# Designing a minibinder for dynein light chain Tctex-type 1

How can a small protein satisfy the exposed backbone of a β-strand while also matching the mix of greasy, polar and charged side chains around it? That is the problem posed by this site on dynein light chain Tctex-type 1 from Cafeteria roenbergensis.

Target sequence: MDDIGGGGDESAFVNEEVEGVVGKIVHDELNEKEWEEDKVAGWMTSITEKSTEALADLGKPFKYLVTCVIMQDTGAGVSSTPVASFDGVSDGLVAITWPTEKARETASMYCIVTVCGMALFSR

Starting minibinder, 71 residues: QKEMKVKMNARVLIPSEDGGDPSPYRVVSFTASAVIPIPKDDDDDDDDAQEAINEAYQGFFARAMEILAAS

Modelled complex:
């Protein structure tokens, strides 16, 4: 109830926080857009730049990796997210997909953004 | 001519804590792309396309993770 933040711990990788920040960036960049060969690289750069800037603004002791994959949907029916296996050293991992739900079945493209965080340990 | 285009971008954000570096963080970015052939004669089966996408992404992600971990 009290939101003054005087005793809050803000040093953890919080999945919901990262999903919210990055998910909005992805939505704002790609909403109502369709695959355009010459523009995709710019969209990906914008997404990863804004995402890393927003993650840095959280002020947490992490180094981050943001990957962005955009796939042209030509009706081939790709139905799953490409997911990397990890060696388990990350302190947090979040994946954001766009578009969500039913829009995905008719979309000309879809996007997966993965955020991986590793804690920086100060002594 | 059925094919699926995949584009990938990675950005690694590393706080700069070397004694001589005034920058608050270091950024490493790189991209990759792949064109995945989709067989159109035999079937609509997307298993081969999905496997190729997964392989391309795994390689890309592994390289990005090596940079993240080494920094």
């Amino acid at each position: 109830m009290d939101d003054i933040g005087g005793g809050g711990d803000e040093s953890a990788f919080v999945n919901e926080e990262v999903e919210g920040v990055v998910g909005k960036i992805v939505h704002d960049e790609l909403n109502e857009k369709e695959w355009e060969e010459d523009k995709v690289a710019g969209w990906m750069t914008s997404i990863t730049e804004k995402s890393t800037e927003a993650l840095a603004d959280l002020g947490k002791p992490f180094k981050y990796l943001v990957t962005c994959v955009i796939m042209q949907d030509t009706g081939a029916g790709v139905s799953s997210t490409p997911v990397a296996s990890f060696d388990g050293v990350s302190d947090g991992l979040v994946a954001i997909t766009w578009p969500t739900e039913k829009a995905r079945e008719t979309a000309s493209m879809y996007c997966i953004v993965t955020v991986c965080g590793m804690a920086l340990f100060s002594r | 001519q059925k094919e699926m285009k995949v584009k990938m971008n990675a950005r690694v954000l590393i706080p700069s804590e070397d004694g001589g570096d005034p920058s608050p963080y270091r950024v490493v970015s790189f991209t990759a792309s792949a064109v995945i052939p989709i067989p159109k004669d035999d079937d609509d089966d997307d298993d081969d396309a999905q496997e190729a996408i997964n392989e391309a992404y795994q390689g890309f992600f592994a390289r990005a993770m090596e940079i993240l971990a080494a920094s």

The binder's first strand pairs with the target strand running from Y64 to Q72, and its odd-numbered side chains reach toward a target helix. The binder's own helix lies across the target's sheet. All structures and binding effects here are computed by a prediction model, not measured in a laboratory.

Each variant is built on the running best and compared with it. Mutations are always in the binder.

## Variant 1

Problem: In the binder's strand, M4 touches target V78. K5 lies against target W35 and Q72, K7 against W35, V40 and M44, and both lysines form salt bridges with target E37. What follows from M4->L, K5->E and K7->R?

Solution: Computed binding goes down. R7 keeps its salt bridge and L4 shifts to target T74, while E5 puts a negative charge beside E37 and loses the backbone bond to Q72. Repulsion is a likely contributor, though no mutation is tested alone.

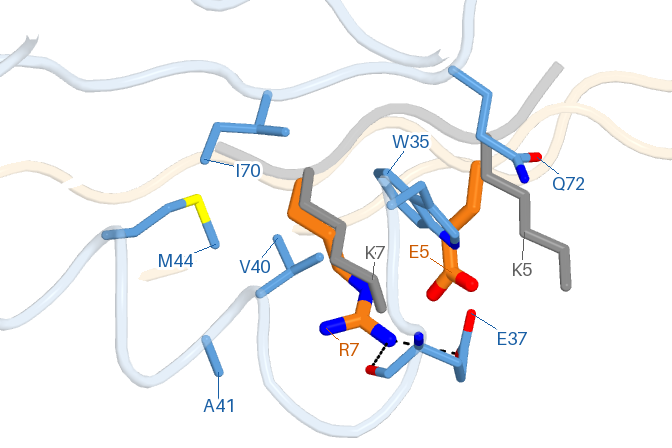
K7->R and K5->E near target W35, E37 and M44, with old side chains gray, new ones orange and target residues blue. Dashes in these pictures mark polar contacts in a single prediction; the description keeps to bonds found in a majority of the models.

## Variant 2

Problem: F61, in the binder's helix, rests on target L65, T67, A84 and F86. How does F61->W fare?

Solution: Computed binding stays about level. The larger ring reaches target L93 and T114 but leaves F86, so it probably just trades one patch for another.

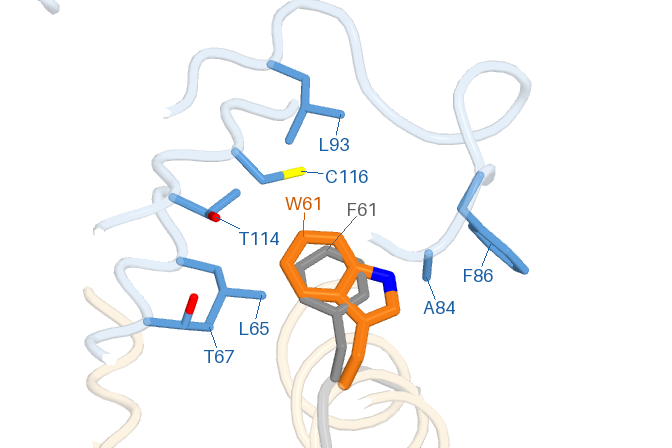
F61->W among target L65, T67, F86 and L93.

## Variant 3

Problem: Strand residue A10 grazes target L65, V66 and T67. In the helix, F61 covers the patch around target L65 and F86, and A64 touches L65. What do A10->E, F61->E and A64->L do together?

Solution: Computed binding falls sharply, and the model cannot place the binder reliably. Burying acidic groups or crowding position 64 could be responsible, but there are no trustworthy contacts to check.

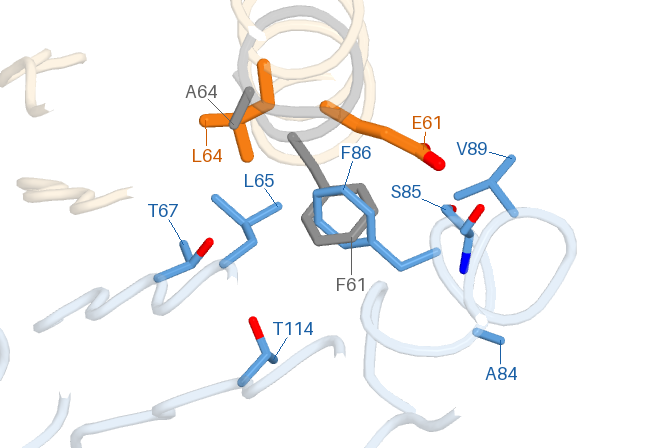
F61->E and A64->L beside target L65, T67 and F86.

## Variant 4

Problem: The small helix residue A64 touches only target L65. What happens with A64->I alone?

Solution: Computed binding goes down. I64 adds a contact with target F86, but further along the helix, binder Q50 and I53 lose packing and Y57 loses its hydrogen bond to target T67. The branched side chain may nudge the helix out of its seat.

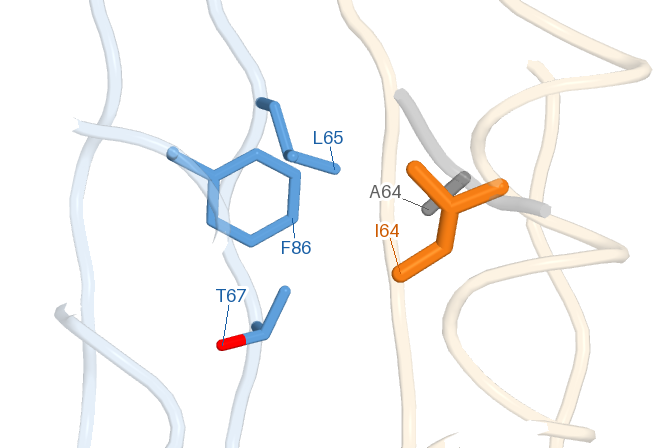
A64->I near target L65 and F86.

## Variant 5

Problem: A10 sits at the edge of contact. Helix residue M65 meets target L65, F86 and C116, while binder L68 lies on target K63, Y64 and M118. What is the effect of A10->V, M65->Q and L68->K?

Solution: There is a large drop in computed binding, with no dependable bound arrangement. Polar groups plausibly suit this greasy patch poorly, and K68 might repel target K63, but the three mutations cannot be separated.

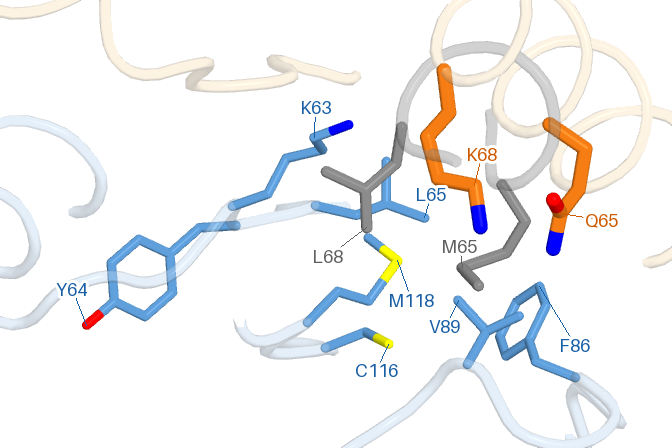
L68->K and M65->Q near target K63, L65, F86 and M118.

## Variant 6

Problem: Strand residue R11 runs along target T48, E49 and T52, with a salt bridge to E49. L13 touches target T52, A56 and Y64, and F61 sits on the sheet. How do R11->Q, L13->I and F61->Y perform?

Solution: They lower computed binding. Q11 still hydrogen-bonds to target T52 but loses the salt bridge, I13 exchanges target A56 for V66, and Y61 leaves target A84. The contacts do not show which change matters.

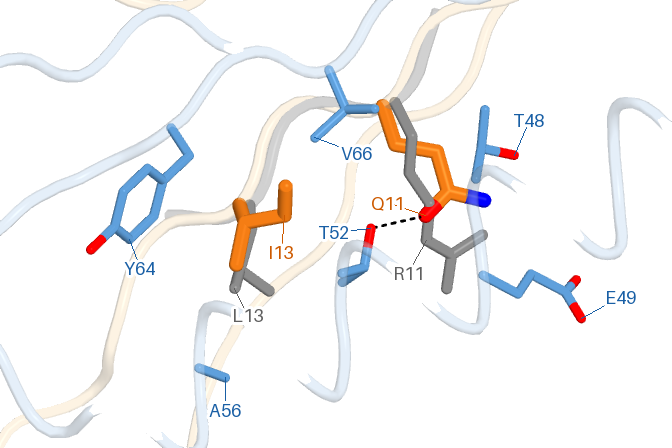
R11->Q and L13->I beside target E49, T52, A56 and Y64.

## Variant 7

Problem: V12, in the binder's strand, only brushes target Y64 and L65. What does V12->K do?

Solution: Computed binding goes far down. K12 lands near the like charge of target K63, and binder R11, Q50 and I53 lose contacts. Repulsion is a likely cause, perhaps along with disturbed packing inside the binder. Even a lightly engaged position can be sensitive.

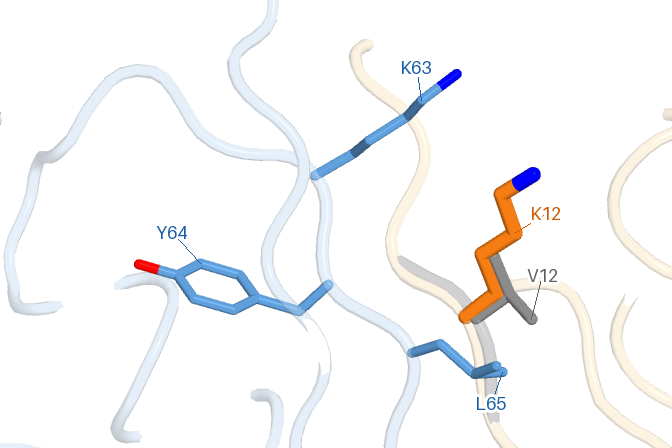
V12->K next to target K63, Y64 and L65.

## Variant 8

Problem: Helix residue Q58 touches target A84 and hydrogen-bonds to the backbone of target V83. What comes of Q58->R?

Solution: Computed binding hardly moves. R58 gives up those contacts and only skims target F86, which suggests that the original hydrogen bond contributes little.

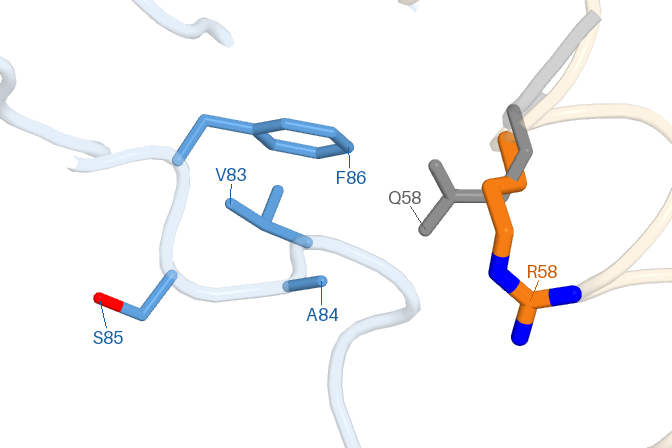
Q58->R near target V83, A84 and F86.

## Variant 9

Problem: K5 pairs with target E37 and touches W35 and Q72. Its neighbor V6 meets target M71, and helix residue D46 grazes the target loop from A76 to V78. What results from K5->S, V6->F and D46->N?

Solution: Computed binding declines. S5 keeps the backbone bond to target Q72 but loses the salt bridge, F6 finds no partner beyond M71, and N46 remains peripheral. Binder I53 and Y57 also lose packing, so the bulky F6 may be shifting the helix, though no mutation is isolated.

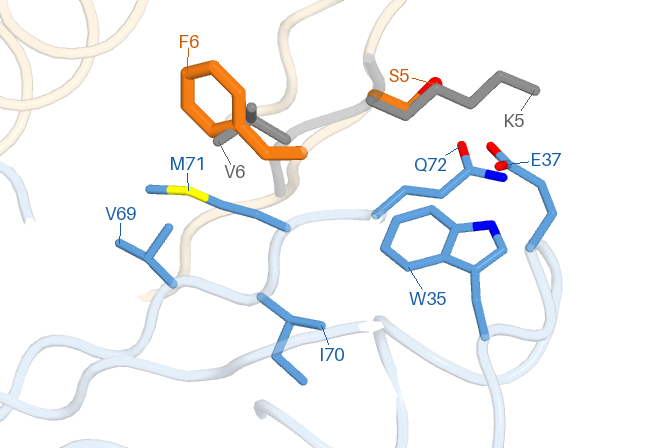
K5->S and V6->F near target W35, E37, M71 and Q72.

## Variant 10

Problem: Strand residue N9 touches target M44 and T48, and its backbone pairs with target C68. How does N9->D compare?

Solution: Computed binding is essentially unchanged. D9 keeps these contacts and adds a hydrogen bond to T48, while binder R11 loses its bond to target T52. The gains and losses may cancel.

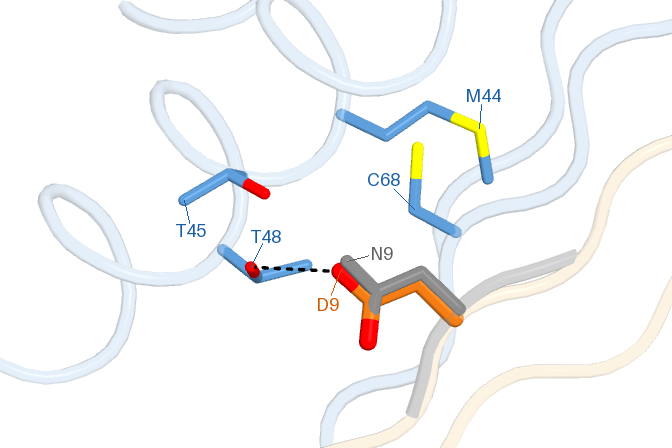
N9->D beside target M44, T48 and C68.

## Variant 11

Problem: The same N9 faces target M44 and T48. What happens with N9->K?

Solution: Computed binding goes up, and this variant becomes the running best. K9 retains the old contacts and also reaches target T45, touching it and hydrogen-bonding to it. Length probably helps, since lysine can lay its carbon chain along more of the target helix than asparagine or aspartate can.

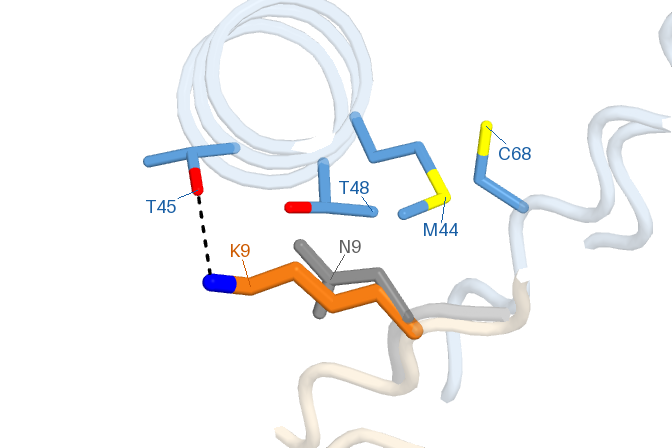
N9->K beside target M44, T45 and T48.

## Variant 12

Problem: R11 forms a salt bridge with target E49 and a hydrogen bond with T52. In the helix, I53 touches target P82 and A62 grazes target F86. What do R11->K, I53->S and A62->M do?

Solution: Computed binding holds about steady. K11 keeps the salt bridge without the T52 bond, and neither S53 nor M62 makes lasting contact with the target. These helix positions appear to carry little of the interface.

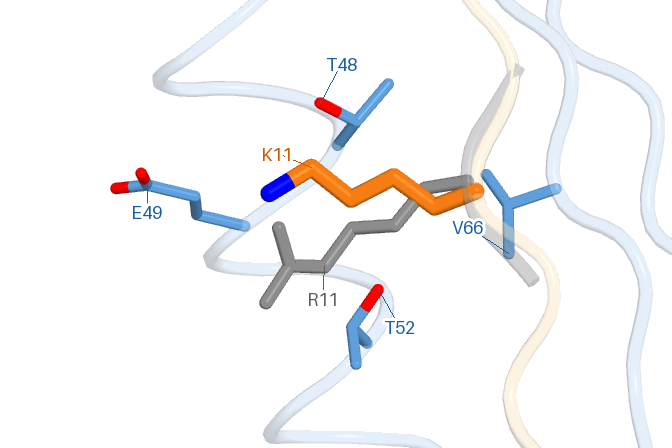
R11->K near target T48, E49 and T52.

## Variant 13

Problem: V6 touches target M71 and I53 touches target P82. In the running best, M65 meets target L65, F86, V89 and C116. How do V6->L, I53->V and M65->V fare?

Solution: Little changes in computed binding. L6 adds target V69, V53 makes only faint contact, and V65 keeps just target V89. Extra strand packing may offset the helix's losses, or those contacts may be dispensable.

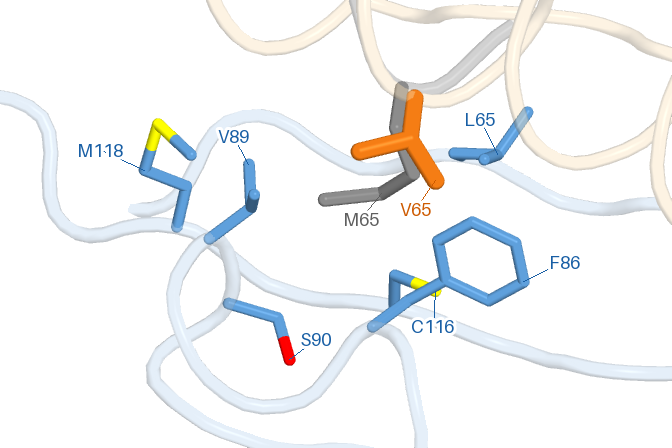
M65->V near target L65, F86, V89 and C116.

## Variant 14

Problem: F61 now rests on target L65, T67, F86 and T114. What is the effect of F61->Q?

Solution: Computed binding remains much the same. Q61 touches T67 and F86 and hydrogen-bonds to T67. The patch has polar groups as well as greasy ones, so a neutral amide can apparently stand in for the ring.

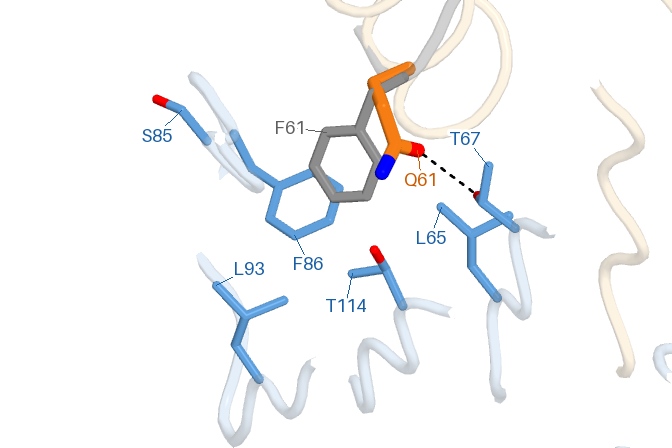
F61->Q among target L65, T67, F86 and T114.

## Variant 15

Problem: R11 engages target T48, E49 and T52. Helix residue Y57 lies on target V69 and P82 and hydrogen-bonds to T114, with binder F61 one turn away. What follows from R11->N, Y57->V and F61->Q?

Solution: Computed binding rises, making this the running best, with K9 carried along. N11 loses the salt bridge but keeps the T52 hydrogen bond, V57 still touches V69 and P82, and Q61 bonds to the backbone of target A84. Binder L13 gains packing against target L55 and Y64, and binder Y25 bonds to the backbone of target F62, although K9 loses its bond to target T45.

Smaller side chains may let the binder settle differently. F61->Q alone is neutral, so the gain probably involves the other mutations or their combination.

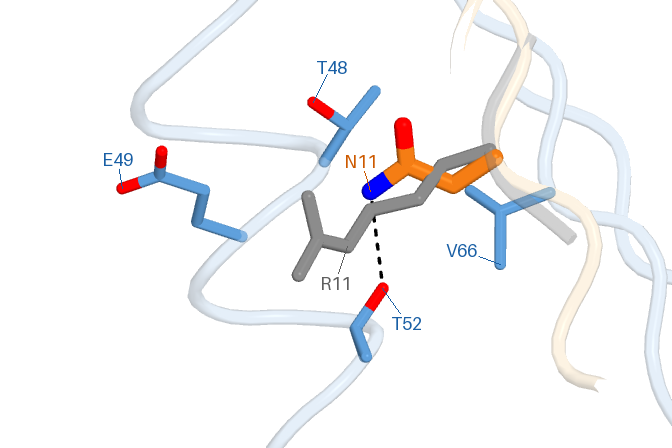
R11->N near target T48, E49 and T52.

## Variant 16

Problem: K7 lies across target W35, V40 and M44 and forms a salt bridge with E37. What does K7->Y do?

Solution: Computed binding shows no clear shift, and K7 stays. Y7 covers the same residues and hydrogen-bonds to E37, so its ring and hydroxyl seem to substitute for lysine's chain and charge.

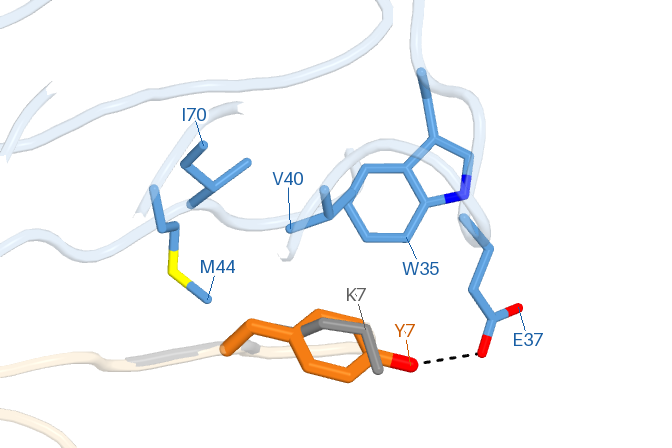
K7->Y beside target W35, E37, V40 and M44.

## Variant 17

Problem: Loop residue K2 brushes target T74 and G75. K5 and K7 both touch target W35 and form salt bridges with E37. How do K2->Q, K5->P and K7->Y perform?

Solution: Computed binding is about equal to that of the running best, which is retained. Q2 stays peripheral, P5 touches target W35 and Q72 and keeps a backbone bond to Q72, and Y7 hydrogen-bonds to E37. Neither salt bridge appears essential here, so losing one may not explain variant 9.

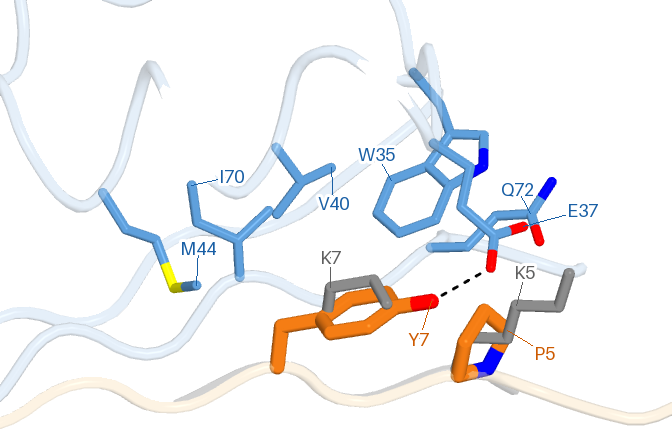
K7->Y and K5->P near target W35, E37 and Q72.

## Variant 18

Problem: A69, at the end of the binder's helix, touches target M118. What comes of A69->R?

Solution: The mutation leaves computed binding roughly where it is and is not kept. R69 also touches M118 and gains no new partner, perhaps because its charged tip points into solvent.

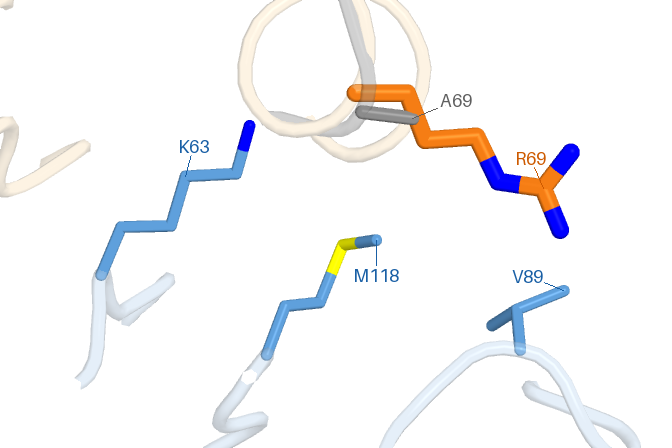
A69->R near target K63, V89 and M118.

## Variant 19

Problem: K7 meets target W35, E37, V40 and M44. In the binder's helix, A62 grazes target A84 and F86, and E66 has no persistent contact. What happens with K7->V, A62->S and E66->A?

Solution: Computed binding neither rises nor falls appreciably. V7 loses W35 and the salt bridge but keeps V40, M44 and the backbone bond to target I70, which may be all this position needs. S62 and A66 stay clear of the target.

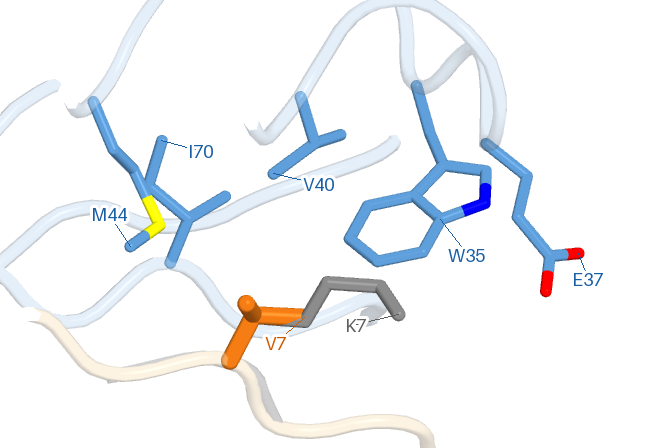
K7->V near target W35, E37, V40 and M44.

## What this target wants from a binder

The overall best is variant 15, carrying N9->K, R11->N, Y57->V and F61->Q. Its computed binding is above that of the starting design, and its interface is confidently predicted.

Final sequence: QKEMKVKMKANVLIPSEDGGDPSPYRVVSFTASAVIPIPKDDDDDDDDAQEAINEAVQGFQARAMEILAAS

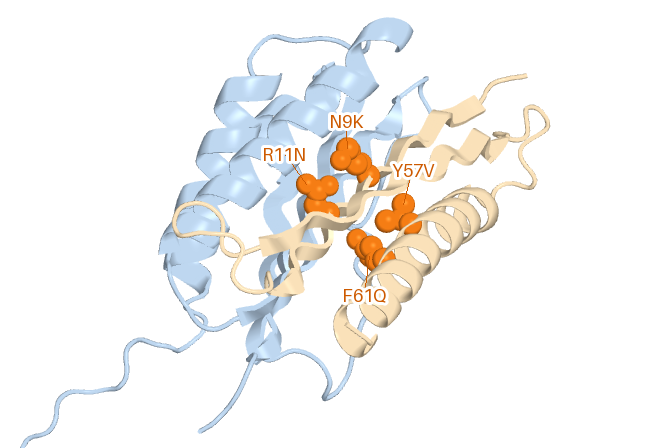
The whole final complex, with the target pale blue, the binder pale orange and side chains that differ from the start as orange spheres.

The predictions favor a binder strand whose positions 5, 7, 9, 11 and 13 pair through the backbone with target Q72, I70, C68, V66 and Y64. Position 9 does best with the long lysine, the only mutation that raises computed binding alone. Position 7 accepts lysine, tyrosine or valine against target V40 and M44. The best design has a short polar residue at 11 facing target T52, and leucine at 13 against target L55 and Y64. Individual salt bridges appear optional.

On the binder's helix, the predictions favor keeping alanine at 64 and hydrophobic residues at 65 and 68, over the patch around target L65, F86 and M118. Valine serves at 57 in the best combination, and 61 accepts phenylalanine, tryptophan or glutamine. Binder positions 53, 58, 62 and 69 look forgiving.

The clearest things to avoid, according to the predictions, are a positive charge at binder position 12, beside target K63, and added bulk at binder position 64. Combined mutations also argue, less directly, against an acid at 5 near target E37, acids at 10 and 61, and polar or charged replacements at 65 and 68.